A tyrosine set between two glutamates marks a helical patch on shikimate kinase from Eubacteriales, where charged and nonpolar side chains lie close together. This enzyme was the target for a 68-residue minibinder. All the structures and binding effects here were calculated, and experiments would be needed to confirm them.

Target sequence: MKNIFLCGFMGCGKSTVGAELSSLLSMKFIDMDKYIEQKVGKTIPEIFEKYGEKRFREYEQAAAAELASKSGLVVATGGGAVLSDKNTAAFKSGGIIVFIDVPLEVIAKRLEGDTSRPLLQREDKFAALRELYEKRMPFYRKAADLIVSNNDNAPAVTVAQKIASSPKIKKLLG

Starting binder: MRGLSRREREELAERAIAEDFKIYKKNPKPSWEELLEEMKRDYKWFTGEEVSDEEIRRVLRRAMRKFR

The two are predicted to dock like this:
Amino acid sequence: MKNIFLCGFMGCGKSTVGAELSSLLSMKFIDMDKYIEQKVGKTIPEIFEKYGEKRFREYEQAAAAELASKSGLVVATGGGAVLSDKNTAAFKSGGIIVFIDVPLEVIAKRLEGDTSRPLLQREDKFAALRELYEKRMPFYRKAADLIVSNNDNAPAVTVAQKIASSPKIKKLLG
Amino acid sequence: MRGLSRREREELAERAIAEDFKIYKKNPKPSWEELLEEMKRDYKWFTGEEVSDEEIRRVLRRAMRKFR
């Protein structure tokens, strides 16, 4: 099976890079969170409100197994998906995992949007974001078969080209 | 490394169905018929199998014994 699973922290560009990468490689793009929402018939916030996080993780686990059994997919995984060893094992059985490694400062600027109160200036929110980032980064690094850095906040197409040109991707698609 | 076994998928389905019913008992909206369709959708999601109304009722009974 020949799939590419993108992981990384929120704001790293999994969906935008994934869409560009799938176009470059003539593969199908799947946003895993959207996939779950479509199949369940509820948004993720609605799933959390009605059933709680545990149910969402169960849906996510089933989605990981199903998508990994297919071929020709570029999948943007949810930010928590590879924290599960079962999900990581399923993804590796269906292809390779690519970690899009973006510095926290770049992510913070991406998340600010159009606001007069930048996230970086709110110490309580930035401290919480940093704590989550630092907690999750070891899982992304451990899960990844390929790590692609975007320290300079390059456009999604540039990151996608970097992934597509990788020897590991060329070998996968061979 | 491996994905989900058939037994694991069945257990996830049964747990979800029991929980769907428990939520329904606390607030029986939507209707019983809508609950049956929700349970069949969850069963299909986890197992990949479509089931009849009669089959999903049997699954529900089994799930409620297992997951109260």

Every substitution was made in the binder and compared with the reference, meaning the best design up to that point. The first reference was the starting binder, which had no reliable predicted placement on the target.

## Design 1: E19L

E19L, in the binder's first helix, was predicted to be harmful. Leucine replaced a negative charge with a branched hydrocarbon, but the binder's position was uncertain with either residue, so no contact could explain the decline.

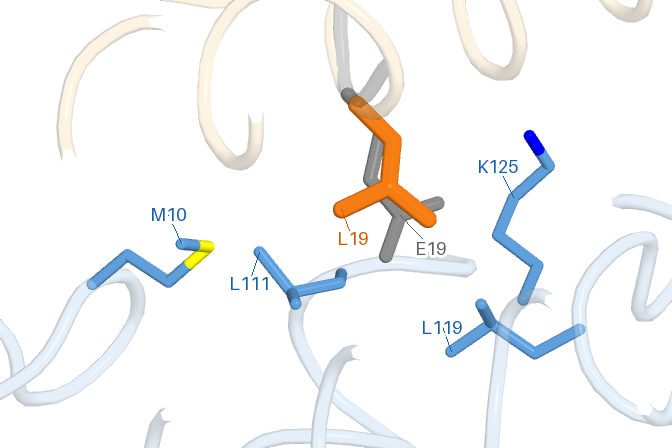
E19L near target M10, L111, L119 and K125, with the old binder laid onto the new pose, the old side chain gray, the new one orange and target residues blue. Dashes in these pictures mark polar contacts in a single prediction; the discussion ignores those that don't recur across predictions.

## Design 2: F46Q

The calculation disfavored F46Q, in the second helix. A nonpolar ring gave way to a polar amide, and the binder still had no dependable docking site.

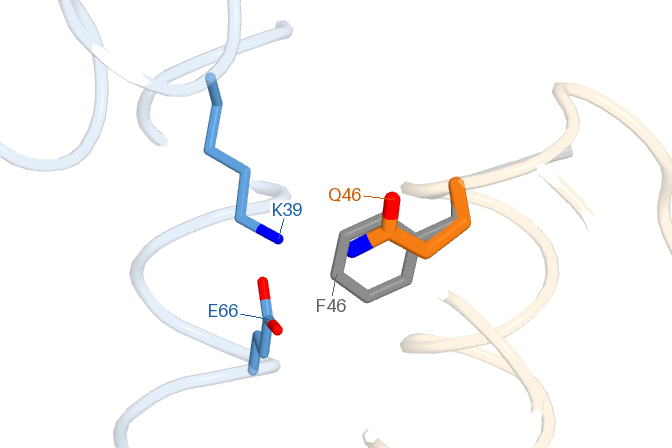
F46Q beside target K39 and E66, with the old binder superimposed on the new pose.

## Design 3: E19N

E19N gave a poorer predicted binder. Asparagine removed the charge and shortened the side chain by one carbon, without producing a trustworthy complex.

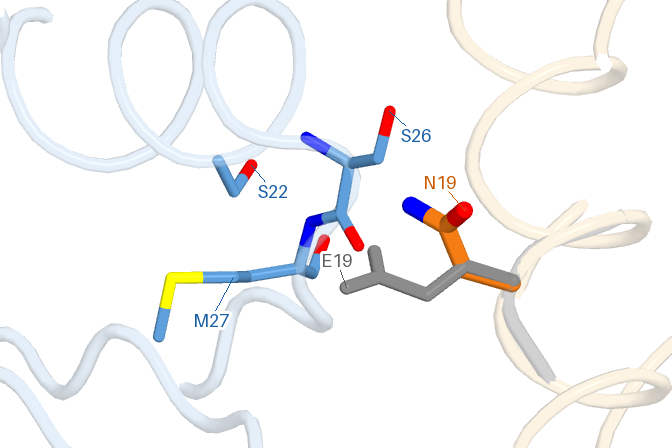
E19N with target S22, S26 and M27, the old binder overlaid on the new pose.

## Design 4: I23D

I23D, in the first helix, was expected to hurt. Aspartate is charged and suits helices less well than isoleucine, though the modelled placement was too uncertain to show whether either property mattered.

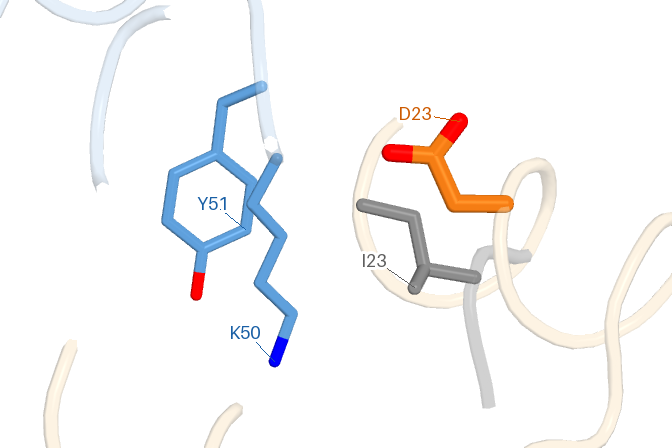
I23D alongside target K50 and Y51.

## Design 5: F46H

F46H was computed to be unfavorable. Histidine kept a ring, albeit a smaller and more polar one, and the binding mode remained unresolved.

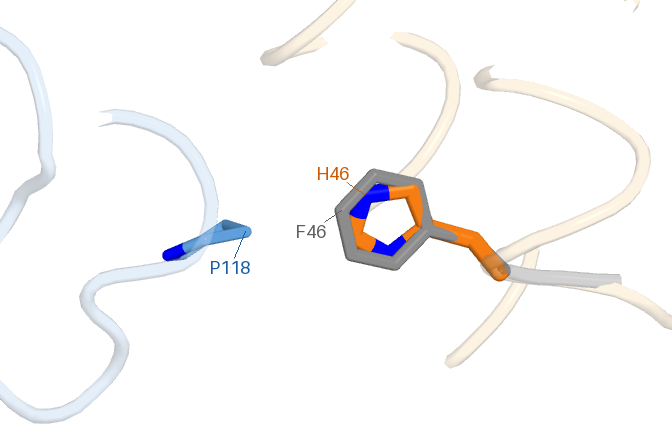
F46H near target P118, with the old binder laid onto the new pose.

## Design 6: W45K

W45K, in the second helix, was predicted to be harmful. It traded a broad aromatic surface for a flexible, positively charged chain. Neither version had contacts firm enough to interpret.

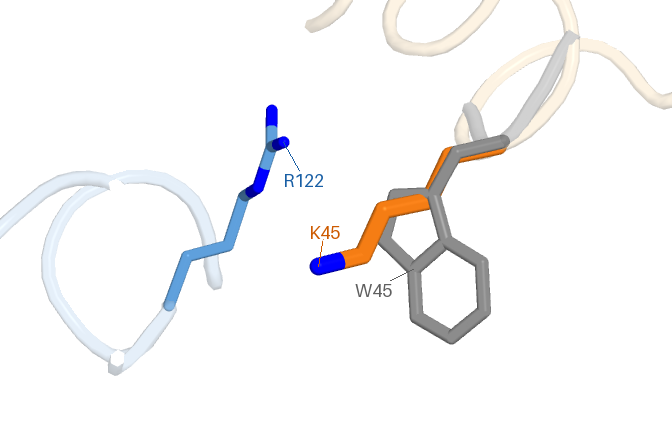
W45K near target R122, with the old binder superimposed on the new pose.

## Design 7: W45Y

W45Y was disfavored by the calculation. Tyrosine preserved aromatic character and added a hydroxyl, but the binder still found no convincing position.

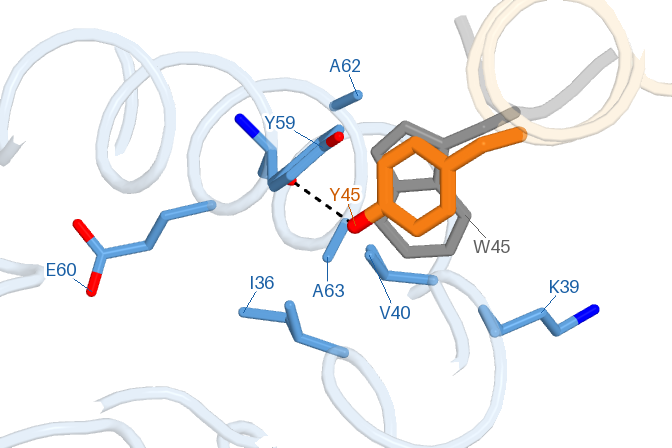
W45Y among target I36, K39, V40, Y59, E60, A62 and A63.

## Design 8: E38Q

E38Q, in the second helix, was expected to hurt. It removed a charge with little change in shape, and no reliable interface emerged to explain the result. The starting binder remained the reference.

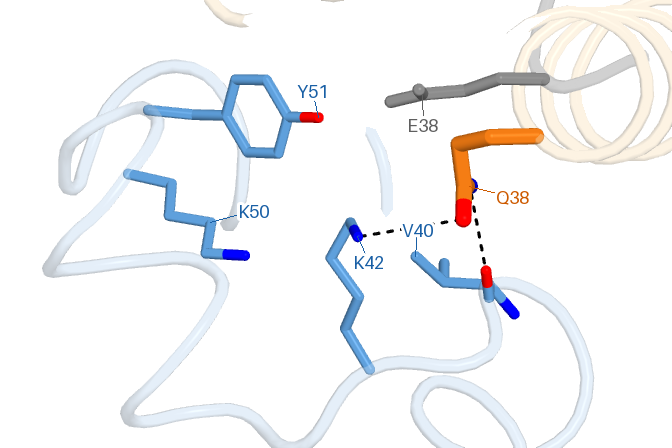
E38Q with target V40, K42, K50 and Y51.

## Design 9: E19Q

E19Q gave a far better predicted binder and became the reference. The binder now took up a defined position, with Q19 resting against target Y51 and hydrogen bonding to that residue's backbone and to target R55.

Glutamine's amide can both donate and accept hydrogen bonds, so it can pair with a backbone carbonyl and an arginine at once. Glutamate normally only accepts, leucine does neither, and asparagine has the same amide on a shorter arm. The position therefore seemed to need both the amide and the reach.

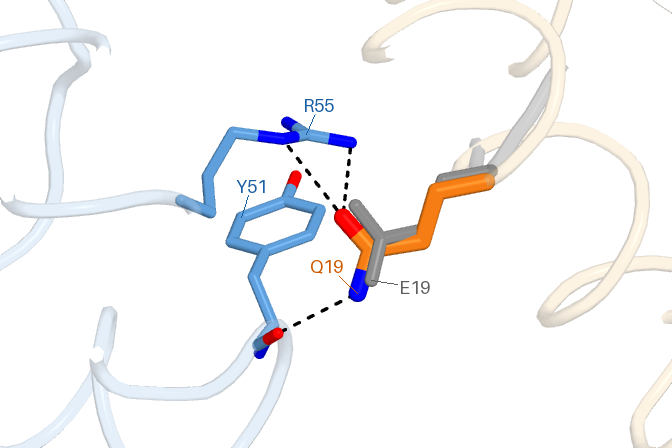
E19Q with target Y51 and R55.

## Design 10: P30Q

P30Q, in the loop between the first two helices, was expected to help and was carried forward with E19Q. Proline had made no consistent contact with the target, and glutamine only grazed target K50. The clearer change lay elsewhere, as binder R41 gained hydrogen bonds to target Y51 and Y59. Removing a rigid proline may have let the second helix settle differently, which would make the benefit indirect.

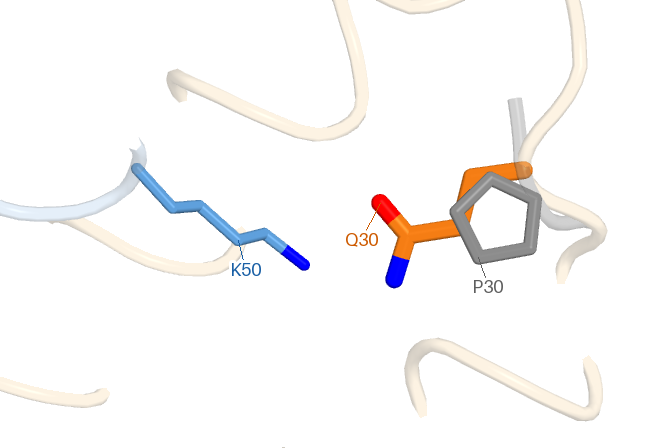
P30Q near target K50.

## Design 11: F46Y

F46Y was computed to be strongly unfavorable. Both rings lay against target E58, Y59 and A62, and binder L4 even gained contact with target A62, so the contacts did not account for the drop. Possibly the added hydroxyl was crowded or lost water without finding a partner. That would fit the earlier results for glutamine and histidine, which are also more polar than phenylalanine, although those came from unreliable complexes.

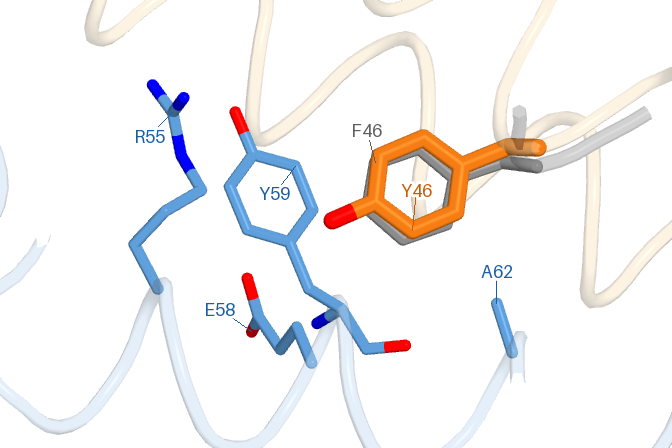
F46Y with target R55, E58, Y59 and A62.

## Design 12: W45Y

Tried again in the reference carrying Q19 and Q30, W45Y was predicted to be very harmful. Tryptophan had nestled among target I36, K39, V40, Y59 and A62 and hydrogen bonded to the backbone of Y59. With tyrosine, the binder no longer had a dependable placement. These neighbors offered mostly nonpolar surface, including the carbon chain of K39, and a hydroxyl at the ring's tip may have been hard to accommodate.

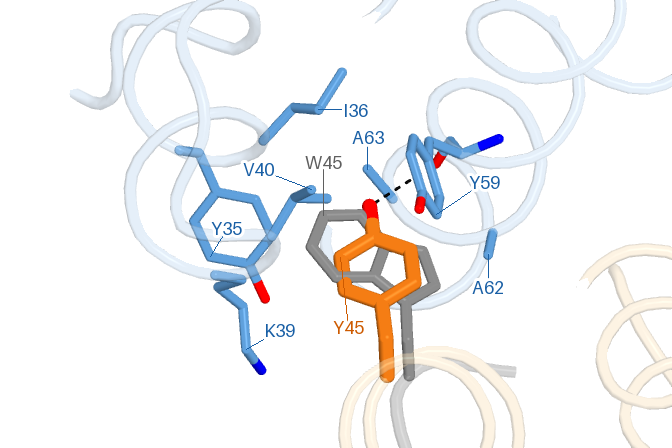
W45Y among target Y35, I36, K39, V40, Y59, A62 and A63.

## Design 13: R41Y

R41Y, in the second helix, was expected to hurt badly. Arginine had leaned on target V40 and hydrogen bonded to its backbone, as well as to target Y51 and Y59. Tyrosine left the complex ill defined. Its rigid ring and lone hydroxyl probably could not replace a long, flexible side chain with several donors, even though it removed a positive charge near target R55.

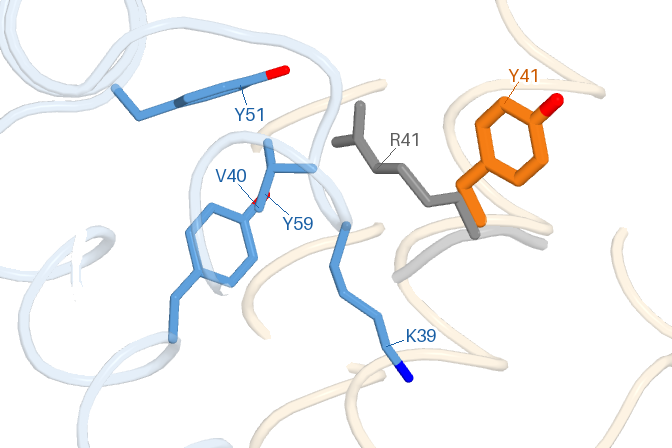
R41Y with target K39, V40, Y51 and Y59.

## Design 14: E38Q

The calculation strongly disfavored E38Q in this reference. Glutamate had formed a salt bridge with target K50 while hydrogen bonding to and lying against target Y51. Glutamine merely brushed target K42, Y51 and Y59.

Binder R41 also lost its hydrogen bonds to target Y51 and the V40 backbone. It moved away from the like charge of target R55, and binder W45 picked up target Y35 and A63, but these shifts did not compensate. The negative charge apparently paired with the target and helped organize nearby contacts, so the exchange that had suited position 19 did not transfer here.

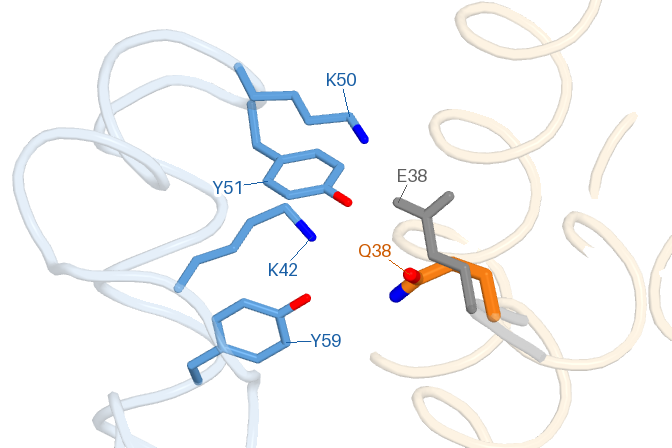
E38Q with target K42, K50, Y51 and Y59.

## Design 15: W45F

W45F was computed to be highly favorable and joined E19Q and P30Q in the reference. Phenylalanine kept the packing against target I36, K39, V40, Y59 and A62 while giving up the hydrogen bond to the Y59 backbone. Binder L4 gained contact with target A62, though that had also happened with F46Y and was unlikely to be the whole explanation.

A compact, wholly nonpolar ring probably fitted this hollow best. Tryptophan was bulkier, lysine was charged, and tyrosine, which differs from phenylalanine only by a hydroxyl, had been disfavored both times.

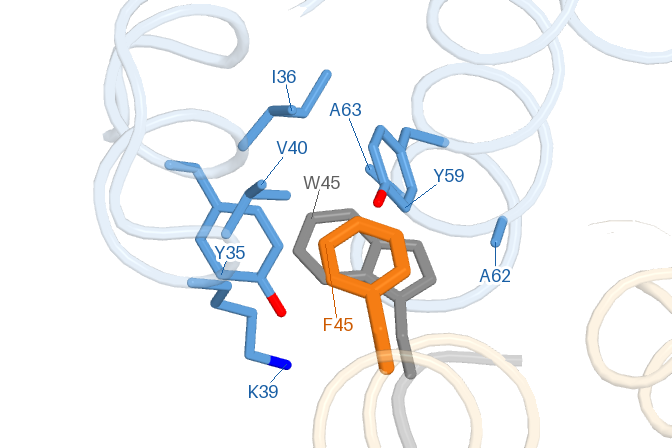
W45F among target Y35, I36, K39, V40, Y59, A62 and A63.

## Design 16: L12R

L12R, in the first helix, gave a poorer predicted binder and was not kept. Leucine had packed against target E58. Arginine instead lay against target Q61 and hydrogen bonded to it, bringing its positive charge close to target K86. Meanwhile, binder L4 lost its packing on target Q61 and A62. Repulsion and lost packing plausibly outweighed the new hydrogen bond.

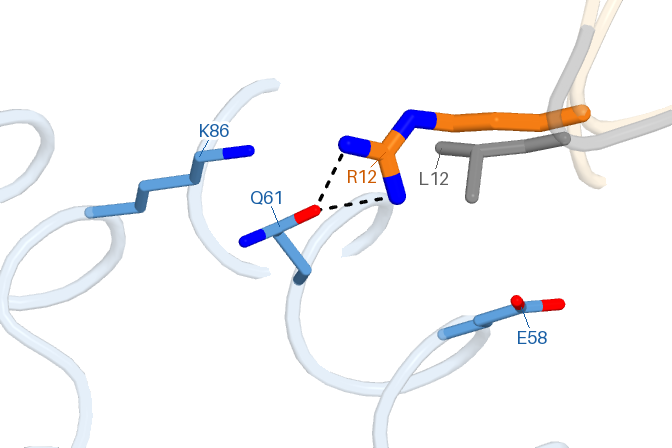
L12R with target E58, Q61 and K86.

## What the predictions favored

The best design was design 15, carrying E19Q, P30Q and W45F. It was a far better predicted binder than the start, and its interface was modelled with confidence.

Final binder: MRGLSRREREELAERAIAQDFKIYKKNPKQSWEELLEEMKRDYKFFTGEEVSDEEIRRVLRRAMRKFR

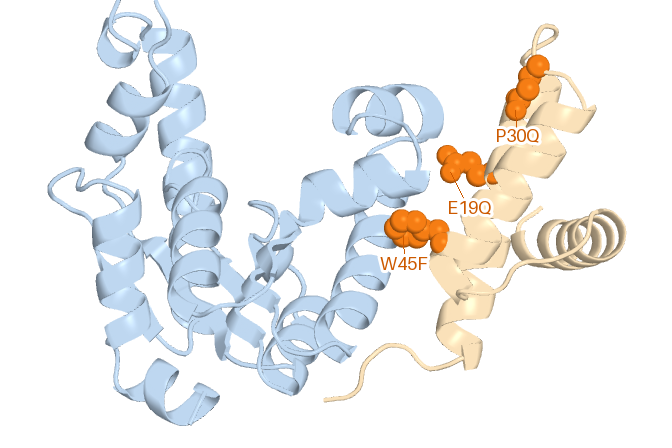
The whole final complex, with the target pale blue, the binder pale orange and the side chains that differ from the start as orange spheres.

The predictions favored nonpolar rings around target Y59 and A62, with phenylalanine at binder positions 45 and 46. Beside these, they favored a polar network around target Y51: glutamine at 19 to reach its backbone and R55, glutamate at 38 to pair with K50, and arginine at 41 to link both tyrosines and the V40 backbone. Glutamine was preferred to proline at 30, probably for an indirect reason.

At the edges, binder L12 covered target E58, L4 lay on Q61, A62 and A65, and I23 rested on K50 and Y51. Binder D20 and D42 formed salt bridges with target R55, which also contacted binder A16, and binder R15 paired with target E58. Of these supporting positions, only 12 was varied in a well-defined complex.

The calculations argued against hydroxyls or other polar groups on the rings at 45 and 46, a shorter or nonpolar side chain at 19, neutralizing E38, replacing R41 with tyrosine, and placing a positive charge at 12 near target K86.